A nanobody against a DUF7147 domain protein

The target is a DUF7147 domain-containing protein from Bacillales: MIQRFIELGQGYGDLFELCELMKTNHNRIHHTFVFVSEKDGNKVASVAVALKPVGESKFMPIYICREGIPYNPEKQSKRFEIFENAVKERDQLLITLEVKHSSIYVDPTLYYQYLIGVLRLYHYIPYLH

The starting binder is a nanobody of 120 residues: DVQLVESGGGLVQAGGSLGLSCAASGTIYRILLMGWYRQAPGKQREMVATSDIGGDTNYADSAKGRFTISRDNAKNTVYLQMNSLKPEDTAVYYCNYVILLRNRLLEEYWGQGTQVTVSS

The site on the target spans a helical face bearing Glu17, Glu20, Leu21, Thr24 and Asn25, followed by Arg28; strands bearing Ile2, Arg4, Ile6, Phe59 and Tyr63; and a loop from Val54 to Ser57. The nanobody sets CDR1 mainly against the strands and CDR3 across the helix and loop, while its framework meets target Glu56.

Numbering is sequential along each chain, and residues are the binder's unless marked as the target's. All structures and binding outcomes here come from prediction, not measurement. Each round mutates the parent, the best design so far.

As long as Asn103 to Arg and Glu108 to Leu are included, the binder is predicted to underperform the parent. In the parent, Asn103 makes a backbone hydrogen bond to target Thr24, and Glu108 bonds to the backbone of target Glu56. A leucine side chain cannot hydrogen-bond, a possible cause, but the variant has no reliable pose to inspect.

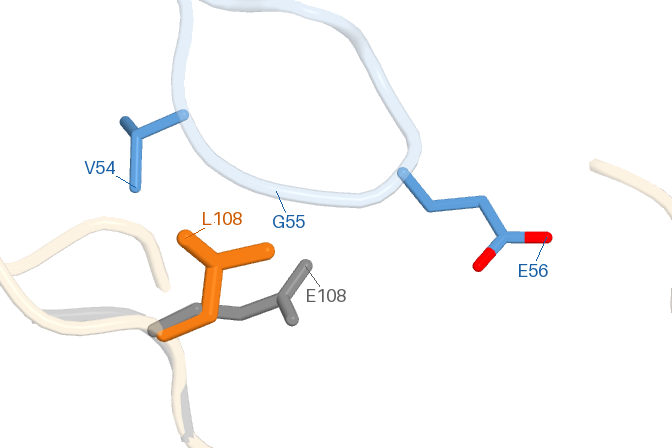
Glu108 (gray) to Leu (orange), overlaid on the parent's pose, with target Val54, Gly55 and Glu56 in blue. Throughout, dashed lines are the polar contacts of just the one model drawn; the description keeps to bonds found in a majority of the models.

Applied to this binder, Leu32 to Val and Glu108 to Met are predicted to be detrimental. Leu32 in CDR1 rests against target Ile6 and Phe59, which the shorter valine may not reach, and methionine again removes the polar group at 108. The new contacts are uncertain.

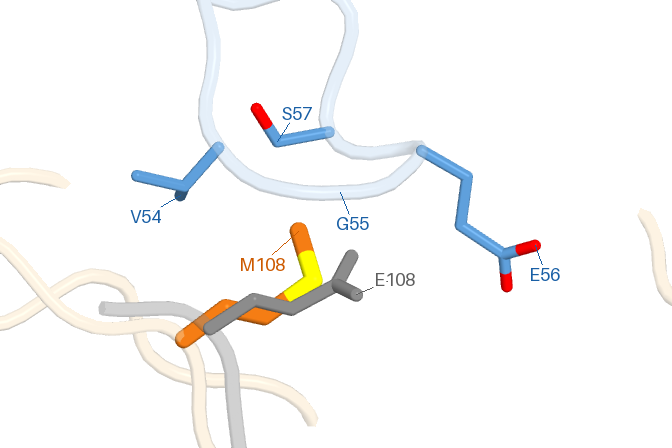
Glu108 to Met beside the target loop from Val54 to Ser57.

Here is what Gly54 to Lys and Leu106 to Arg do: they lower predicted affinity. Gly54 in CDR2 grazes target Arg4, while Leu106 in CDR3 lies against target Leu51, Val54 and Pro61. The variant cannot be placed with confidence, but its added positive charges may be repelled by target Arg4 and Arg28.

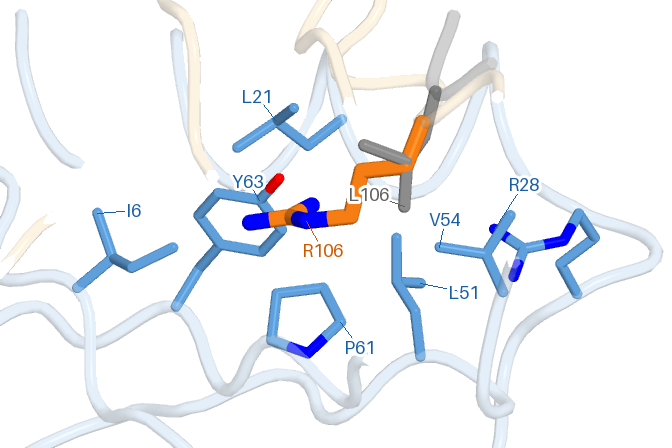
Leu106 to Arg, overlaid on the parent's pose, near target Arg28, Leu51, Val54 and Pro61.

The Leu33 to Lys and Arg104 to Leu mutations reduce computed affinity. Leu33 normally contacts target Ile2 and Phe59, and Arg104 forms a salt bridge with target Glu17. No dependable pose emerges, though the chemistry suggests a double mismatch: charge arrives at a hydrophobic patch and leaves an acidic one.

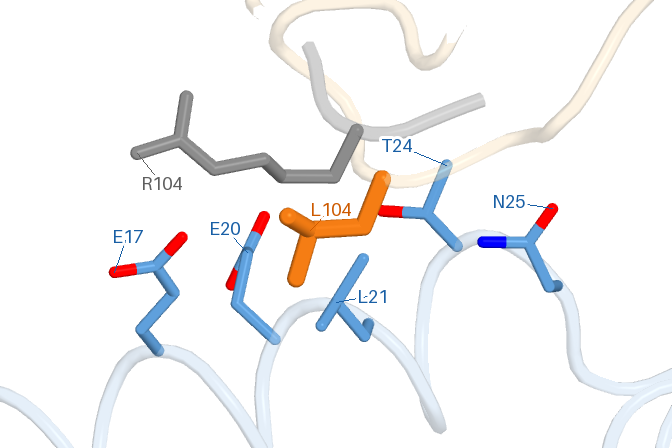
Arg104 to Leu, overlaid on the parent's pose, with target Glu17, Leu21 and Thr24.

Introduced together, Asn103 to Tyr and Leu105 to His compromise predicted affinity. Both original residues meet target Thr24, Asn103 through a backbone hydrogen bond and Leu105 through packing. Rings may fit poorly in this stretch of CDR3, although the variant's placement is too doubtful to tell.

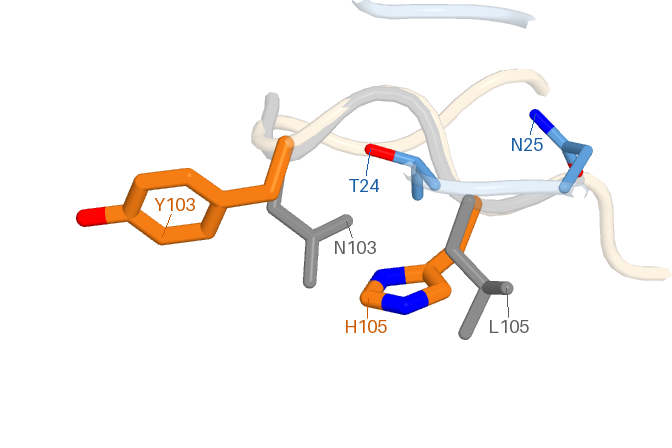
Asn103 to Tyr and Leu105 to His, with target Thr24 and Asn25.

With Asp52 to Tyr and Leu106 to Trp included, the binder is expected to fall behind the parent. Asp52 in CDR2 sits at the edge of target Ile2, Arg4 and Phe59, and Leu106 already has hydrophobic partners. The larger side chains may crowd these sites, but their contacts are unresolved. The starting design remains the parent.

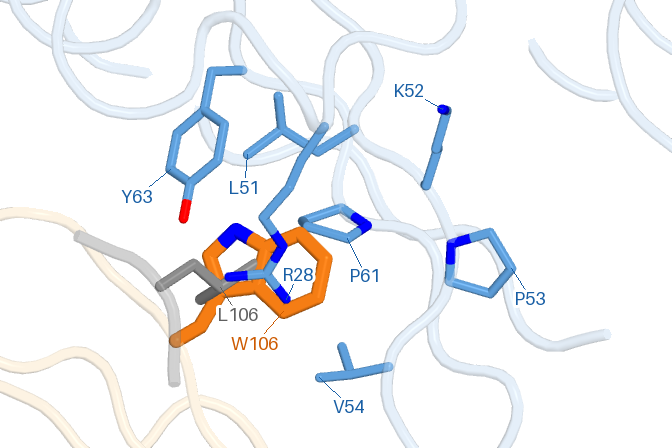
Leu106 to Trp among target Arg28, Leu51, Val54, Pro61 and Tyr63.

Applied to this binder, Asn58 to Arg and Asn103 to Ser are predicted to be beneficial. Asn58 in CDR2 has no stable partner, whereas the longer arginine reaches target Ile2. Ser103 keeps the backbone hydrogen bond to target Thr24. The added packing is a plausible cause, though neither mutation is tested alone. Both are carried forward.

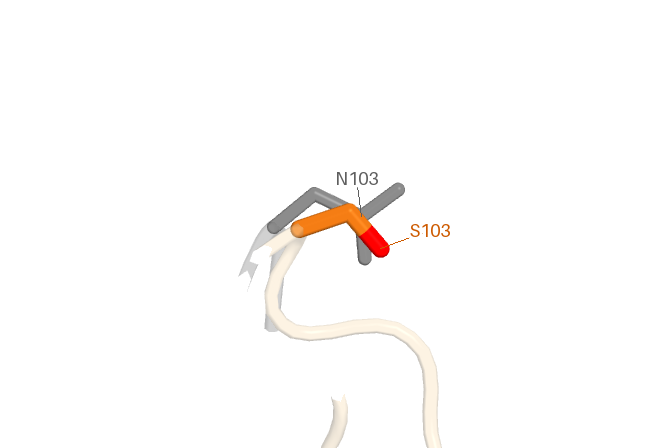
Asn103 to Ser, with no target residue near enough to be drawn.

Mutating Asp52 to Arg and Arg58 to Gly lowers predicted affinity sharply. In the new parent, Asp52 forms a salt bridge with target Arg4, so reversing its charge probably turns attraction into repulsion. Glycine also removes the side chain that reaches target Ile2. No trustworthy pose is available to confirm either effect.

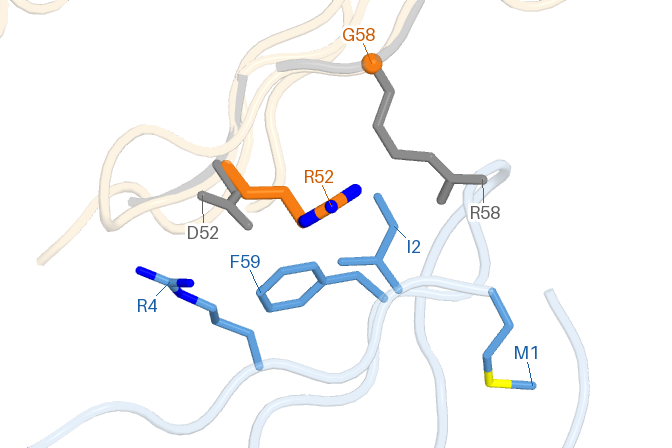
Asp52 to Arg and Arg58 to Gly, overlaid on the parent's pose, with target Ile2, Arg4 and Phe59.

The Tyr29 to Asn and Val98 to Tyr mutations greatly reduce modelled affinity. Tyr29 in CDR1 hydrogen-bonds to target Glu17, and Val98 in CDR3 fits against target Val54 and Phe59. Asparagine may be too short for the first role and tyrosine too large for the second, though the variant's geometry is uncertain.

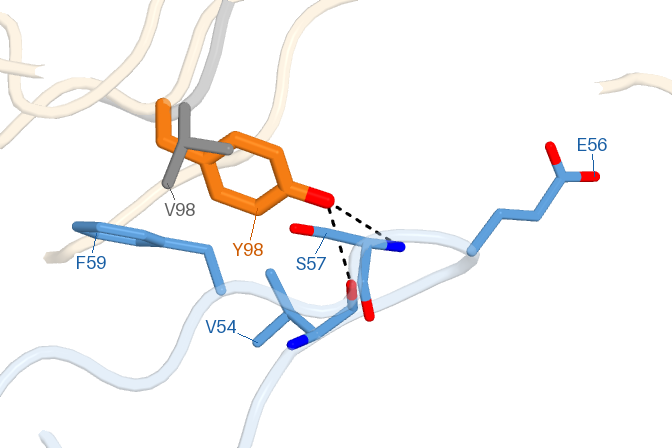
Val98 to Tyr with target Val54, Glu56, Ser57 and Phe59.

Introduced into CDR2, Gly55 to Trp and Asp56 to Tyr leave predicted affinity about the same. Gly55 only brushes target Arg4, and tryptophan finds no lasting partner. Tyr56 replaces the salt bridge to that arginine with packing, which may compensate, while Leu33 and Val98 shed some hydrophobic contact. The parent is retained.

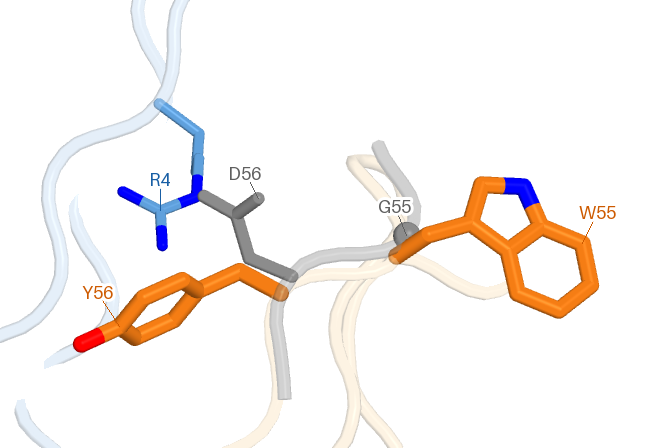
Gly55 to Trp and Asp56 to Tyr beside target Arg4.

As long as Leu106 to Glu and Glu108 to Ser are included, the binder is predicted to outbind the parent. Glu106 gives up leucine's contact with target Pro61, keeps the backbone hydrogen bond to target Asn25 and gains a salt bridge with target Arg28. Ser108 loses the bond to target Glu56 and settles against target Val54. The new charge pair may outweigh these losses, showing how a seemingly hydrophobic position can suit an acid when a basic residue is within reach. This variant becomes the parent.

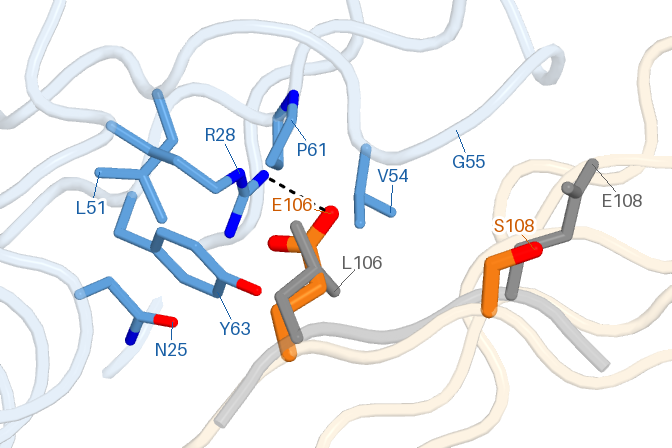
Leu106 to Glu and Glu108 to Ser, with target Asn25, Arg28, Val54 and Pro61.

Applied to this parent, Arg30 to Trp and Asp52 to Trp are predicted to be severely detrimental. Arg30 in CDR1 only skims target Ile6, Glu7 and Leu8, but Asp52 pairs with target Arg4 and touches target Phe59. Trading that small acid for a bulky ring is a likely cost, although no clear pose supports the inference.

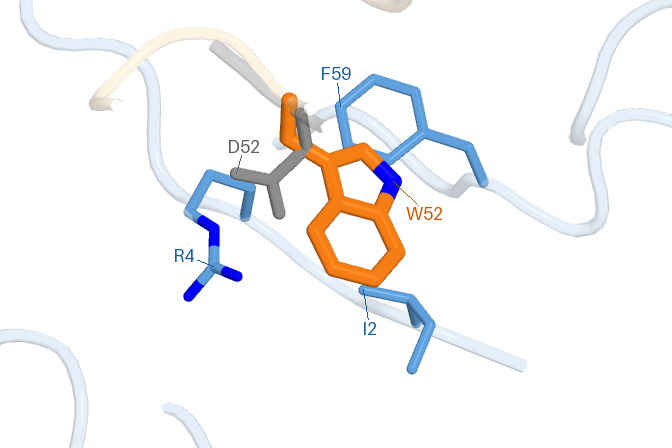
Asp52 to Trp with target Ile2, Arg4 and Phe59.

Here is what Leu33 to Phe and Arg104 to Val do: they lower computed affinity steeply. Phe33 stays on target Phe59 and exchanges target Ser57 for Ile2. Val104 still lies along the target helix but cannot form the salt bridge to its Glu17. Since much of the packing survives, the missing charge is a reasonable suspect.

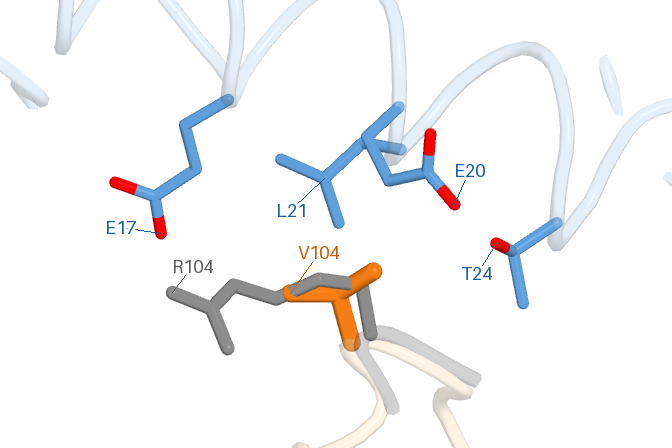
Arg104 to Val against target Glu17, Glu20, Leu21 and Thr24.

The Leu100 to Tyr and Ser103 to Pro mutations in CDR3 reduce predicted affinity by a wide margin. Tyr100 retains leucine's packing against target Leu21 and Tyr63 and adds a hydrogen bond to target Glu17, while position 103 stays peripheral. That glutamate gains a salt bridge with Arg102 but loses its bonds to Tyr29 and Arg104. The new hydroxyl or the rigid proline may thus disrupt a better network than it creates.

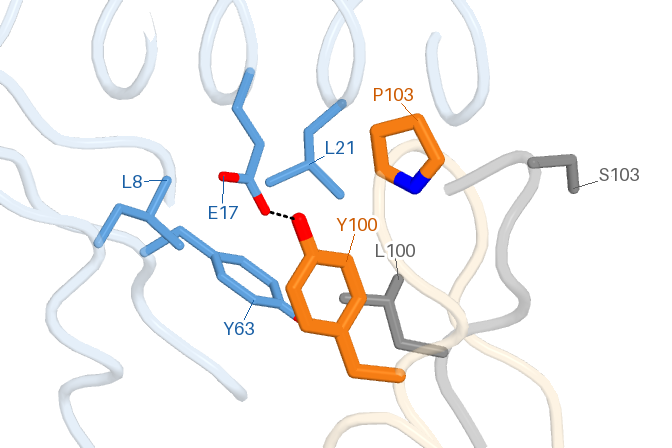
Leu100 to Tyr and Ser103 to Pro, with target Leu8, Glu17, Leu21 and Tyr63.

Introduced into CDR3, Asn96 to Ser and Ser108 to Gln improve predicted affinity. Gln108 leaves target Val54, lies against target Glu56 and Ser57, and restores the hydrogen bond to the backbone of that glutamate. It offers the reach of the original Glu108 without placing a negative charge beside an acid, which may explain the gain. Glu106 also acquires a hydrogen bond to target Tyr63. Position 96 makes no persistent contact either way, so any contribution is probably indirect. Both mutations pass into the parent.

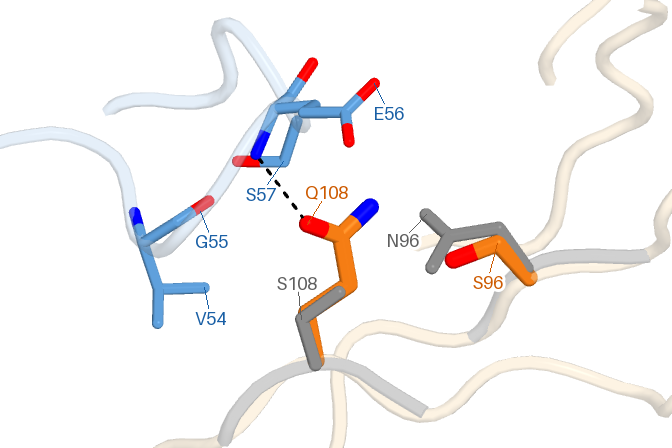
Ser108 to Gln and Asn96 to Ser, with target Val54, Gly55, Glu56 and Ser57.

With Asp52 to Ala and Leu105 to Ile included, the binder is expected to underperform the parent. Ala52 touches target Ile2 and Phe59 but forfeits the salt bridge with target Arg4. Position 105 remains at the fringe of target Thr24 and Asn25, so the lost charge pair seems the likelier cause.

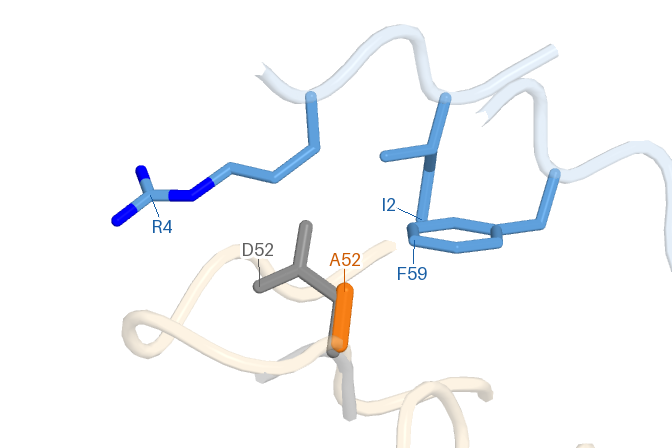
Asp52 to Ala with target Ile2, Arg4 and Phe59.

Applied to this binder, Leu33 to Pro and Arg104 to Trp are predicted to be highly detrimental. Trp104 covers target Glu17, Glu20 and Leu21 as arginine does, but loses the salt bridge and the backbone hydrogen bond to target Thr24. Bulk seems a poor substitute for charge here. Pro33 still meets target Phe59, yet may strain CDR1.

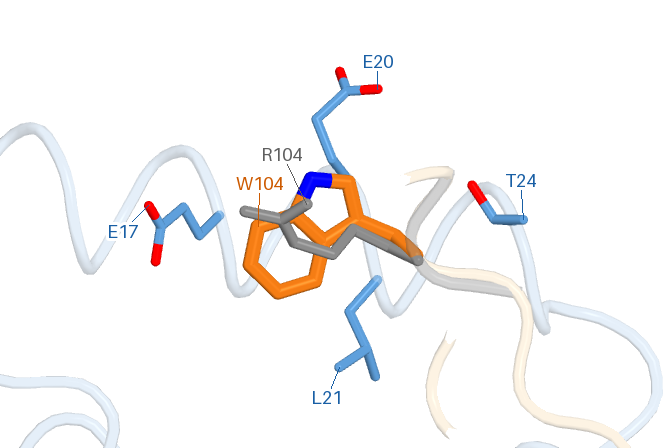
Arg104 to Trp against target Glu17, Glu20, Leu21 and Thr24.

Mutating Gly54 to Ala and Glu106 to Gly lowers modelled affinity drastically. Alanine adds only a methyl group near target Arg4, whereas glycine deletes the side chain that engages target Arg28 and Tyr63 and may loosen CDR3. That deletion is the more probable cause, though the variant yields no reliable pose.

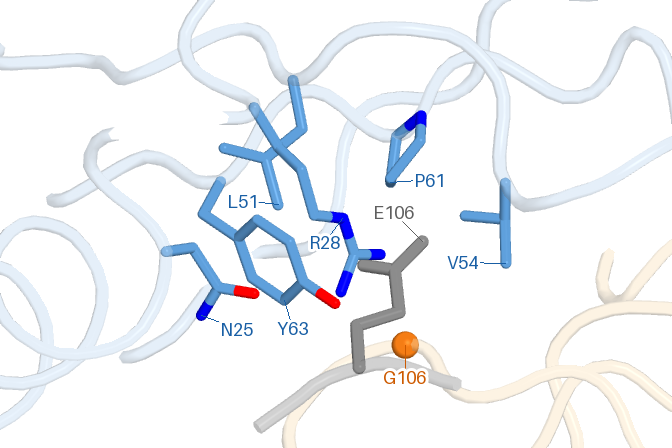
Glu106 to Gly with target Asn25, Arg28, Val54 and Tyr63.

The best design overall carries Asn58 to Arg, Asn96 to Ser, Asn103 to Ser, Leu106 to Glu and Glu108 to Gln. Its interface is modelled with confidence, and it is predicted to bind far better than the starting nanobody.

Its sequence is: DVQLVESGGGLVQAGGSLGLSCAASGTIYRILLMGWYRQAPGKQREMVATSDIGGDTRYADSAKGRFTISRDNAKNTVYLQMNSLKPEDTAVYYCSYVILLRSRLEEQYWGQGTQVTVSS

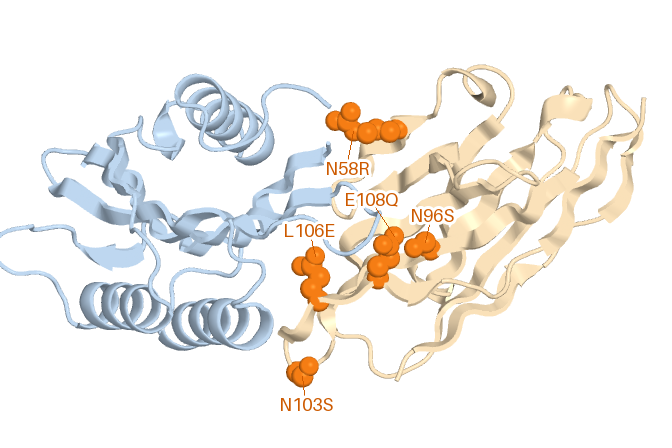
The final complex, with the target pale blue, the binder pale orange and side chains that differ from the start as orange spheres.

Against this target, the predictions favor complementary charges around modest hydrophobic contacts. Asp52 pairs with target Arg4, Glu106 with target Arg28, and Arg104, supported by Tyr29, with target Glu17. The target's Glu56 loop suits a long, neutral, polar Gln108 alongside framework Arg45 and Trp110. Aliphatic side chains supply much of the packing, with Leu32 and Leu33 on target Phe59, Val98 on target Val54, and Leu100 on target Leu21 and Tyr63, while Arg58 extends the interface to target Ile2.

The predictions disfavor removing the charges at 52, 104 and 106, placing hydrophobic residues at 108, and putting aromatic rings at 98 or 100, whereas 55 and 56 tolerate such rings. Because every round pairs its mutations, and 104 always changes together with 33, these preferences remain inferences. Taken together, they favor matching the target's charges and hydrogen-bonding groups over adding bulk.